# Editing a minibinder against a bacterial carrier domain-containing protein

The target is a bacterial carrier domain-containing protein, or possibly one domain of it.

Target sequence: MDQRTPTSIGKWILFHRQRMKGAGMDEMKEIVLEYIVDEYLDEDEGDEVSYDSPLISSGIVDSFSMVSLKRFLESKYRITLPDEEATPEAFDTVNSICRLVQKHLG

Starting binder sequence: NPPKKITRKMRKEARKKVKEKLMKKYPSEGEMLSKYREVNQDLIDMYKTGDVKSYLRVQKFLKEN

This is the structural model for those sequences.
């Protein structure tokens, strides 16, 4: 593959991301992490967050953000997350969030 | 003229204003979050669509509360 100019790298990266995505779970993790980073974290905080980074217990995601995240997931995936299952423990990592969402997908 | 599309900066500022107003008005976290849930879908729609209508509904919420 020939080297691309820097100005076209964004289109090339998007193309390869779509090809390199695995099952729907990997895509879900990327979407959820992107939402958390884009809407609730400062730009320098997002560089250090991975799929298993603690979100709630670390204080990165507050009570407002958790409520927003629950609604975002319900709207995005057209599911209902019962309050008794949408606990701070279940929402503490992207991985555990995605497992909860997958449990409720029809 | 209203903006054609909302920016990330506008979304973050709107969300910050909602949180600050509710924290100041409601001393109980339960009451504060209950009120936040009333506007939460509009905040989500701003992210998902960038639609000015959802932004204007959040601004109306801020004026009414």
């Amino acid at each position: 593959m020939d080297q691309r100019t820097p100005t076209s790298i964004g289109k090339w990266i998007l193309f390869h991301r779509q090809r390199m995505k695995g099952a729907g779970m990997d895509e879900m993790k990327e979407i959820v992490l992107e939402y958390i980073v884009d809407e609730y974290l400062d730009e320098d905080e997002g560089d250090e967050v991975s799929y298993d980074s603690p979100l709630i217990s670390s204080g990165i995601v507050d009570s407002f953000s958790m409520v927003s995240l629950k609604r975002f997931l319900e709207s995005k995936y057209r599911i209902t997350l019962p309050d008794e299952e949408a606990t701070p423990e279940a929402f503490d990592t992207v991985n555990s969030i995605c497992r909860l969402v997958q449990k409720h997908l029809g | 003229n209203p903006p054609k599309k909302i920016t990330r900066k506008m979304r973050k500022e709107a969300r910050k204003k909602v949180k600050e107003k509710l924290m100041k008005k409601y001393p109980s976290e339960g009451e504060m979050l209950s009120k936040y849930r009333e506007v939460n879908q509009d905040l989500i729609d701003m992210y998902k669509t960038g639609d000015v209508k959802s932004y204007l509904r959040v601004q109306k919420f801020l004026k009414e509360n």

All structures and outcomes described here are predictions from a structural model, and none has been verified by measurement.

## Variant 1: Q41D+I44A

The starting design is the first template. In its second helix, Gln41 rests against the target's Arg71, and Ile44 against Arg71 and Phe72. For Q41D+I44A, the model expects binding to fall.

Asp41 forms a salt bridge with the target's Arg71, but Ala44 only grazes that residue, and the binder's positions 44 and 48 both lose touch with target Phe72. The lost nonpolar contact probably outweighs the new charge pair. The template stays as it is.

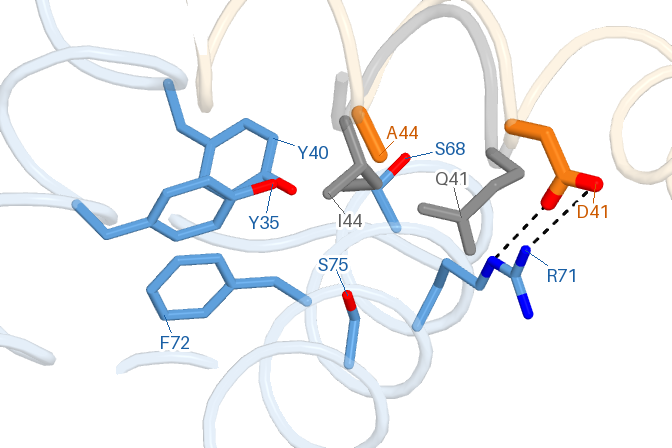
Q41D+I44A near the target's Arg71 and Phe72, with old side chains in gray, new ones in orange and target residues in blue. Only one of the repeated predictions is pictured each time, with dashes for its possible hydrogen bonds; some don't hold up in repeat predictions, and the text doesn't count them.

## Variant 2: R8K+R11F

In the binder's first helix, Arg8 forms salt bridges with the target's Asp38 and Glu43 and hydrogen-bonds to the Asp38 backbone, while Arg11 pairs with Asp38 and Glu39. For binding to the target, R8K+R11F is predicted to be detrimental.

Lys8 keeps only the contact and salt bridge with Asp38, and Phe11 lies against Glu39 without balancing its charge. Elsewhere, binder Tyr47 gains a hydrogen bond to Asp38, but those to target Ser68 disappear. This acidic patch seems to suit arginine, whose broad charged tip can reach several oxygens. Neither edit is kept.

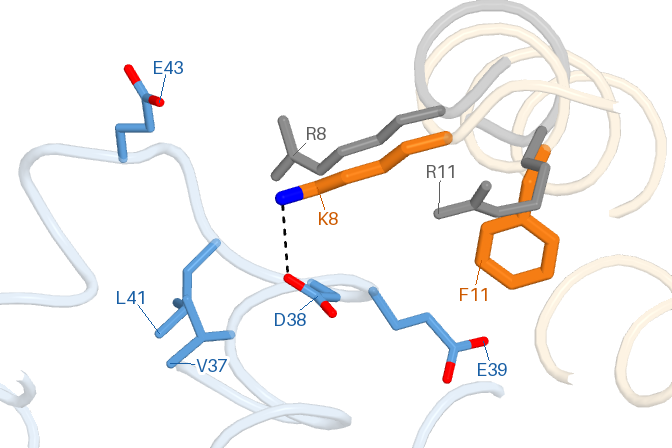
R8K+R11F beside the target's Asp38, Glu39 and Glu43.

## Variant 3: R37M+Y47R

In the second helix, Arg37 touches the target's Val67, and Tyr47 lies against its Tyr35, Asp38, Glu39 and Phe72. The binder is modified through R37M+Y47R, and its predicted affinity falls.

Met37 still touches Val67. Arg47 gains salt bridges to Asp38 and Glu39 but leaves Phe72, and the binder's Tyr36, Asn40 and Gln41 also lose interactions. An aromatic ring may fit this partly aromatic surface better than an added charge does. The template is unchanged.

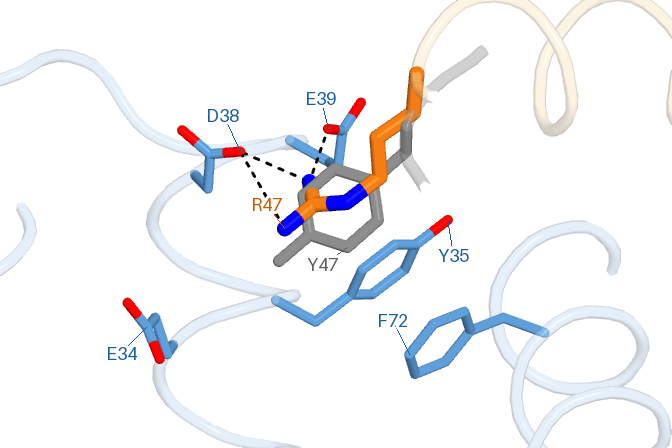
Y47R among the target's Tyr35, Asp38, Glu39 and Phe72.

## Variant 4: Y36F+Q41D

Tyr36, in the binder's second helix, contacts the target's Phe64 and Val67 and hydrogen-bonds to Ser68. Binder Gln41 rests against target Arg71. For Y36F+Q41D, the model expects binding to rise.

Phe36 lacks the hydroxyl but touches Phe64, Val67 and Ser68, and Asp41 again pairs with Arg71. The binder's Asn40 loses its hydrogen bond to the Val67 backbone. Ring contact and charge pairing apparently more than compensate, though neither edit is isolated. The result also suggests that I44A is the liability in variant 1. This variant becomes the template.

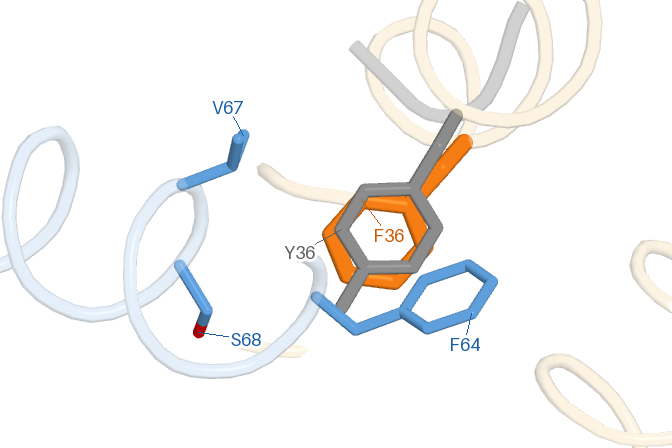
Y36F beside the target's Phe64, Val67 and Ser68.

## Variant 5: L33Q+K48R

Toward opposite ends of the binder's second helix, Leu33 sits against the target's Ser63, Phe64 and Val67, while Lys48 touches Phe72 and hydrogen-bonds to Ser75. For binding, L33Q+K48R is predicted to be strongly detrimental.

The model cannot place this variant reliably, so its contacts are unknown. One plausible cause is the polar glutamine facing a largely hydrophobic patch. Both edits are dropped.

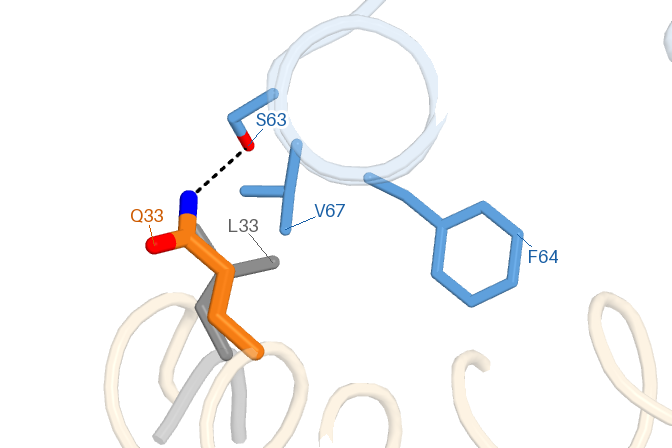
L33Q with the target's Ser63, Phe64 and Val67.

## Variant 6: L33F+R37W+I44D

Along the same helix, Leu33 covers the patch around target Phe64, Arg37 now only brushes Val67, and Ile44 meets Arg71 and Phe72. With the binder modified through L33F+R37W+I44D, its computed affinity falls sharply.

No dependable arrangement of the complex emerges. The large rings may crowd the target's Val67, and aspartate would put a charge beside its Phe72, but these effects cannot be separated. The template stands.

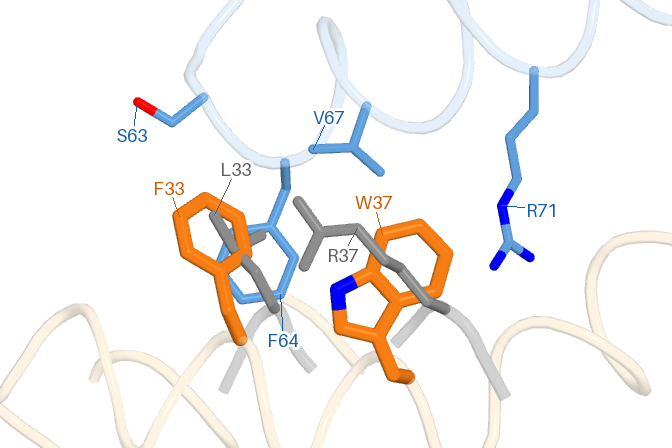
L33F+R37W near the target's Phe64, Val67 and Arg71.

## Variant 7: K12E+R15E

In the template's first helix, Lys12 hydrogen-bonds to the backbone of target Leu41. Binder Arg15 pairs with target Glu39 and hydrogen-bonds to Tyr40 and Ser68. For K12E+R15E, the model expects binding to fall steeply.

The binder's position becomes uncertain. Both edits turn a positive charge negative beside an acidic stretch of the target, so repulsion is a likely cause. Neither is retained.

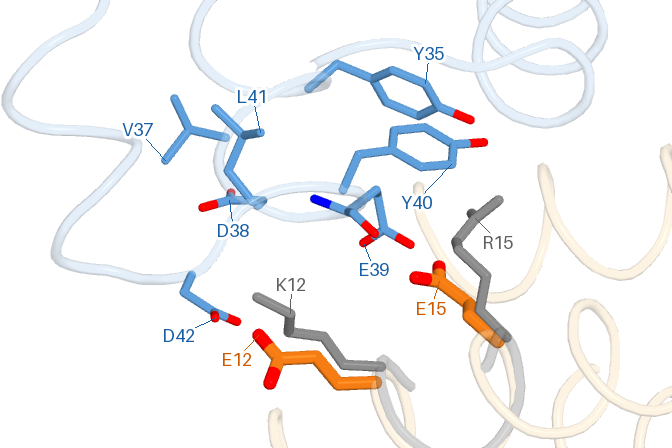
K12E+R15E, laid onto the template's pose, near the target's Asp38, Glu39, Tyr40 and Leu41.

## Variant 8: K12R+K48Q

The binder's Lys12 reaches the backbone of target Leu41, and its Lys48 contacts target Phe72 and Ser75. For binding to the target, K12R+K48Q is predicted to be about neutral.

Arg12 hydrogen-bonds to the target backbone at Val37, Asp38 and Leu41, and binder Asn40 regains its bond to Val67. Gln48 keeps Phe72 but loses the bond to Ser75. Gains and losses may cancel, or these bonds may offer little over bonds to water. The template is kept.

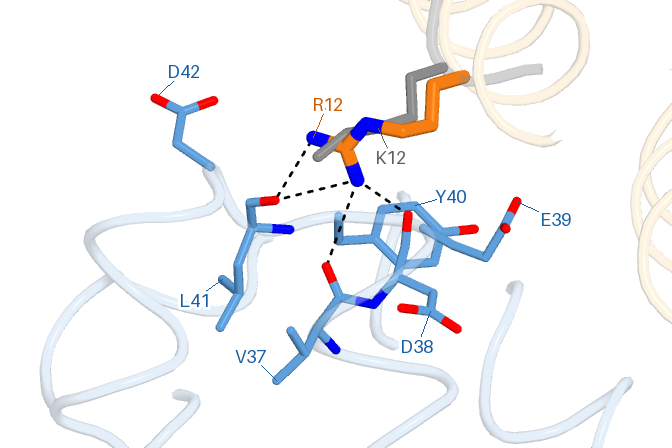
K12R beside the target's Val37, Asp38 and Leu41.

## Variant 9: E29D+I44M

Early in the binder's second helix, Glu29 hydrogen-bonds to the target's Ser63. Farther along, Ile44 lies against target Arg71 and Phe72. The binder is modified through E29D+I44M, and its expected affinity falls.

The shorter Asp29 makes no lasting contact. Met44 keeps the same partners, but binder Phe36 loses target Ser68 and binder Lys48 loses Phe72. Reduced reach at 29, a poorer fit of flexible methionine at 44, or both could be responsible. The edits are discarded.

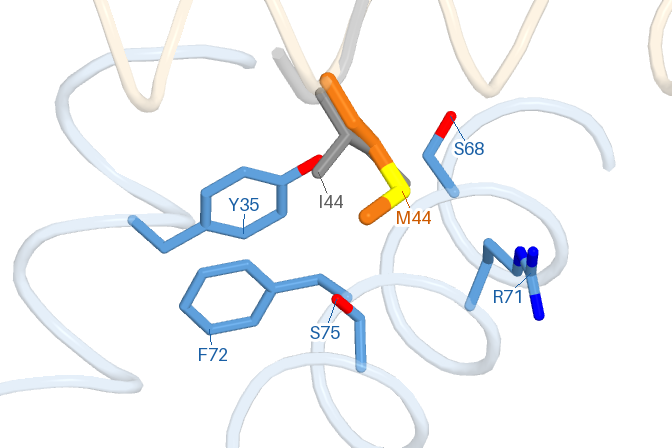
I44M near the target's Arg71 and Phe72.

## Variant 10: R15Y+M23V+L33Y

The binder's Arg15 makes polar contacts with target Glu39, Tyr40 and Ser68, while Met23 in its first helix and Leu33 in its second both touch target Phe64. For R15Y+M23V+L33Y, the model expects binding to fall greatly.

There is no trustworthy placement from which to read contacts. Shortening one neighbor of Phe64 while enlarging another may distort the space that receives its ring, and Tyr15 cannot form a salt bridge. The template remains.

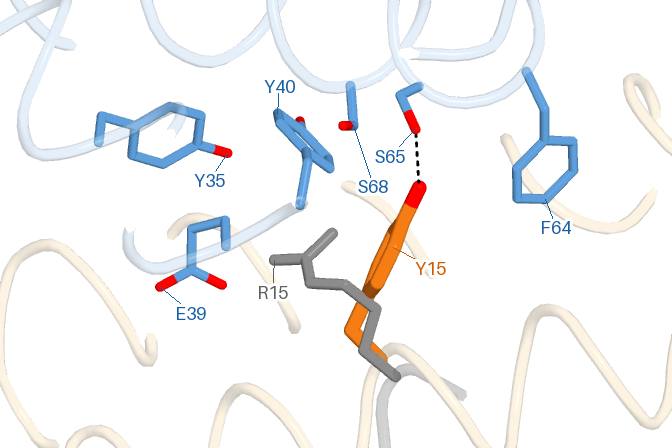
R15Y among the target's Glu39, Tyr40, Phe64 and Ser68.

## Variant 11: R15T+L33I

Binder Arg15 again starts out bonded to target Glu39, Tyr40 and Ser68, and binder Leu33 in contact with Ser63, Phe64 and Val67. For binding, R15T+L33I is modelled as detrimental.

Ile33 retains leucine's partners, whereas Thr15 hardly reaches Glu39. The contacts point to threonine being too short, although isoleucine's different branching may also carry a cost. Neither edit goes forward.

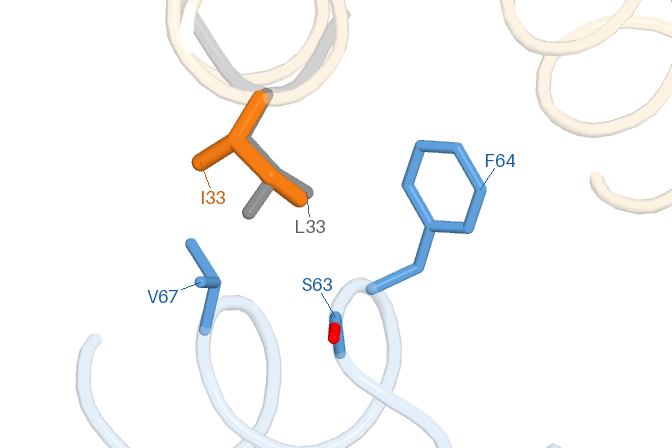
L33I beside the target's Ser63, Phe64 and Val67.

## Variant 12: R15F+M32A

Binder Arg15 holds its salt bridge to target Glu39 and its bonds to Tyr40 and Ser68. Met32, in the second helix, leans on target Phe64. With the binder modified through R15F+M32A, its predicted affinity rises.

Phe15 lies against the target's Tyr40, Phe64 and Ser65, and Ala32 still touches Phe64. Binder Tyr47 loses contact with Asp38, and binder Lys48 with Phe72. Aromatic contact plausibly more than replaces arginine's polar bonds, and alanine may leave Phe64 more room, but the credit cannot be divided. Both edits enter the template.

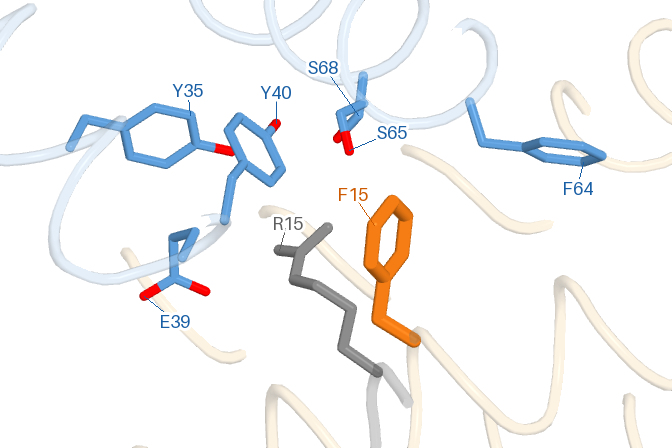
R15F among the target's Tyr40, Phe64 and Ser65.

## Variant 13: K17E+S54A

Lys17 in the binder's first helix and Ser54 in its third have no persistent contact with the target. For K17E+S54A, the model expects binding to hold about level.

Glu17 and Ala54 also stay clear of the target, which probably explains why even a charge reversal matters little here. The template is unchanged.

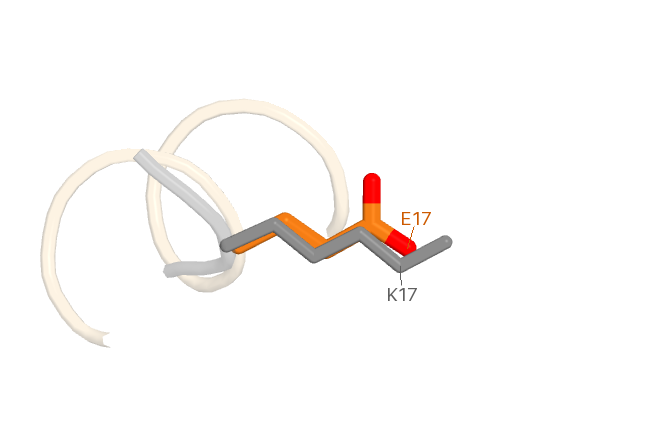
K17E, with no target residue close enough to be drawn.

## Variant 14: P27S+I44V+K48L

The binder's Pro27 lies in a loop without steady target contact. Its Ile44 touches target Arg71 and Phe72, and its Lys48 hydrogen-bonds to Ser75. For binding to the target, P27S+I44V+K48L is predicted to be beneficial.

Ser27 stays off the interface, Val44 meets target Ser68 as well as Arg71 and Phe72, and Leu48 settles against Phe72 and Lys76. Binder Asn40 recovers its bond to the Val67 backbone and Asp41 adds close contact with Arg71, while Phe36 loses Ser68. A better nonpolar fit around Phe72 is a likely reason, though the loop edit may contribute. This variant becomes the template.

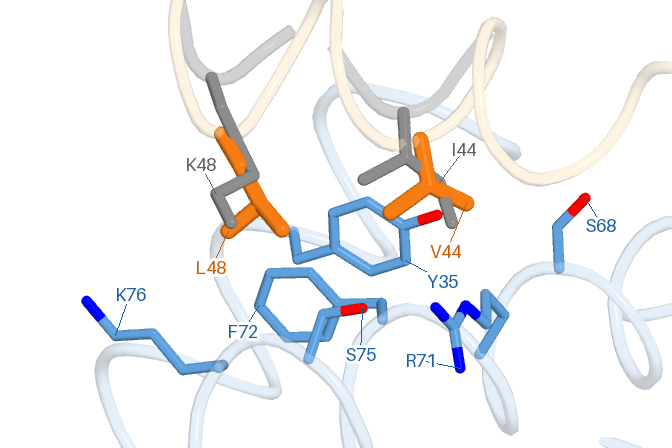
I44V+K48L near the target's Ser68, Arg71, Phe72 and Lys76.

## Variant 15: E29L+A32L

Binder Glu29 hydrogen-bonds to target Ser63, and Ala32, a helical turn away, touches target Phe64. The binder is modified through E29L+A32L, and its computed affinity drops sharply.

The model finds no convincing way to seat this variant. Leu29 cannot make the side-chain hydrogen bond, and the branched Leu32 may crowd Phe64. Both edits are left behind.

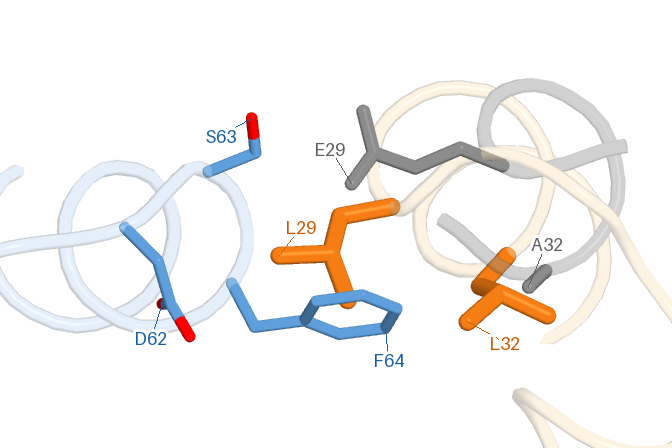
E29L+A32L, laid onto the template's pose, beside the target's Asp62, Ser63 and Phe64.

## Variant 16: M23E+N40L

Binder Met23 touches target Phe64. Asn40, midway along the second helix, hydrogen-bonds to the target's Ser68 and the backbone of Val67. For M23E+N40L, the model expects binding to hold roughly steady.

Glu23 still touches Phe64, presumably through its nonpolar stem. Leu40 lies against target Val67, Ser68 and Arg71, while binder Asp41 loses some contact with Arg71. Nonpolar contact appears to stand in for the hydrogen bonds without a net gain. The template is retained.

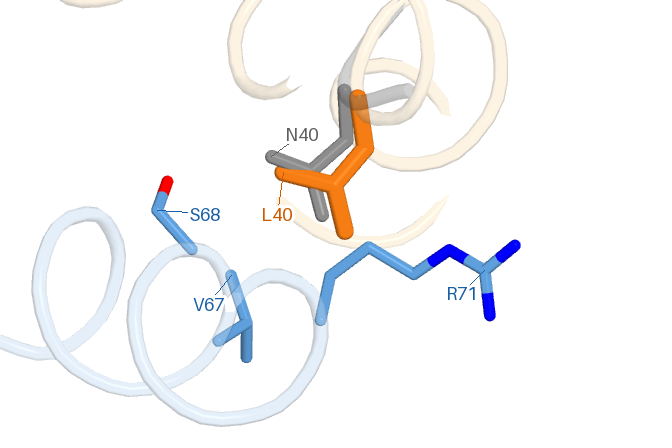
N40L beside the target's Val67, Ser68 and Arg71.

## Variant 17: R11K+A32Y

Binder Arg11 lies along target Glu39 in a salt bridge, and binder Ala32 touches Phe64. For binding, R11K+A32Y is predicted to be severely detrimental.

Lys11 makes no stable contact, and binder Arg8 loses its hydrogen bonds to the target backbone at Val37, Asp38 and Leu41. Tyr32 still meets Phe64, and the binder's Leu22, Phe36 and Asn40 even gain contacts. The first helix seems to loosen from the acidic patch, whether because lysine is shorter or because bulky tyrosine shifts the binder. Neither edit is kept.

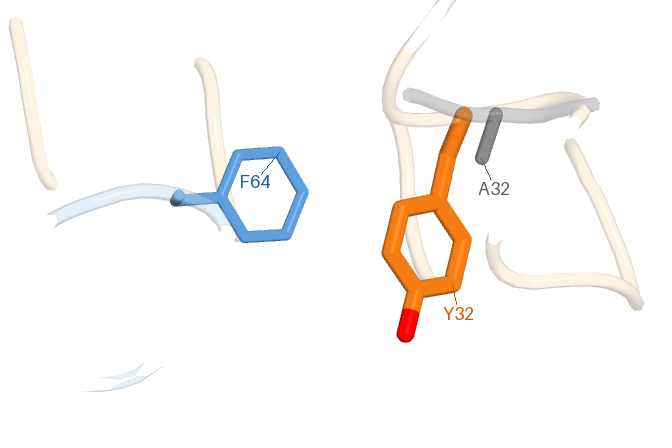
A32Y beside the target's Phe64.

## The best design and what the target favors

Variant 14 is the best design overall. It carries R15F+P27S+M32A+Y36F+Q41D+I44V+K48L and is predicted to bind far better than the starting design, with a confidently modelled interface.

Final binder sequence: NPPKKITRKMRKEAFKKVKEKLMKKYSSEGEALSKFREVNDDLVDMYLTGDVKSYLRVQKFLKEN

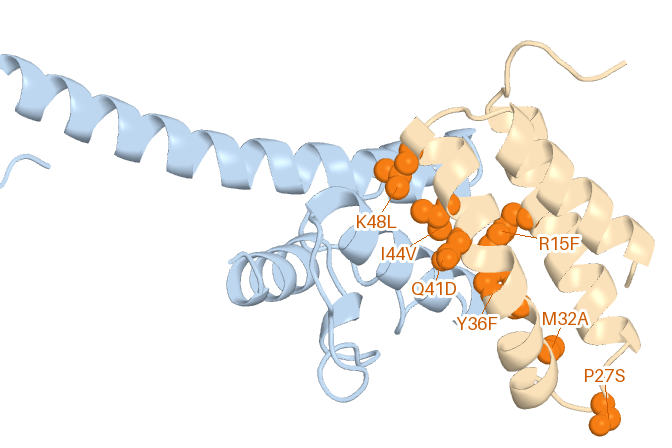
The final complex, with the target in pale blue, the binder in pale orange and side chains that differ from the start as orange spheres.

Because every variant combines edits, preferences at single positions are inferences. Around the target's Phe64, the predictions favor a closely fitted nonpolar surface on the binder: phenylalanine at 15 and 36, leucine at 33 and a small residue at 32. At its rim, binder Lys19 pairs with target Asp62, and Glu29 has the length to reach Ser63. Binder positions 23 and 40 appear more tolerant.

Around the target's Arg71 and Phe72, the predictions favor aspartate at binder position 41, a compact branched residue such as valine at 44, tyrosine at 47 and leucine at 48. Opposite the target's Asp38, Glu39 and Glu43, they favor arginine at 8 and 11 and either lysine or arginine at 12.

The predictions argue against negative charges facing that acidic patch, replacing the binder's Leu33, placing leucine or tyrosine at 32, and giving up nonpolar contact with target Phe72 in exchange for a salt bridge.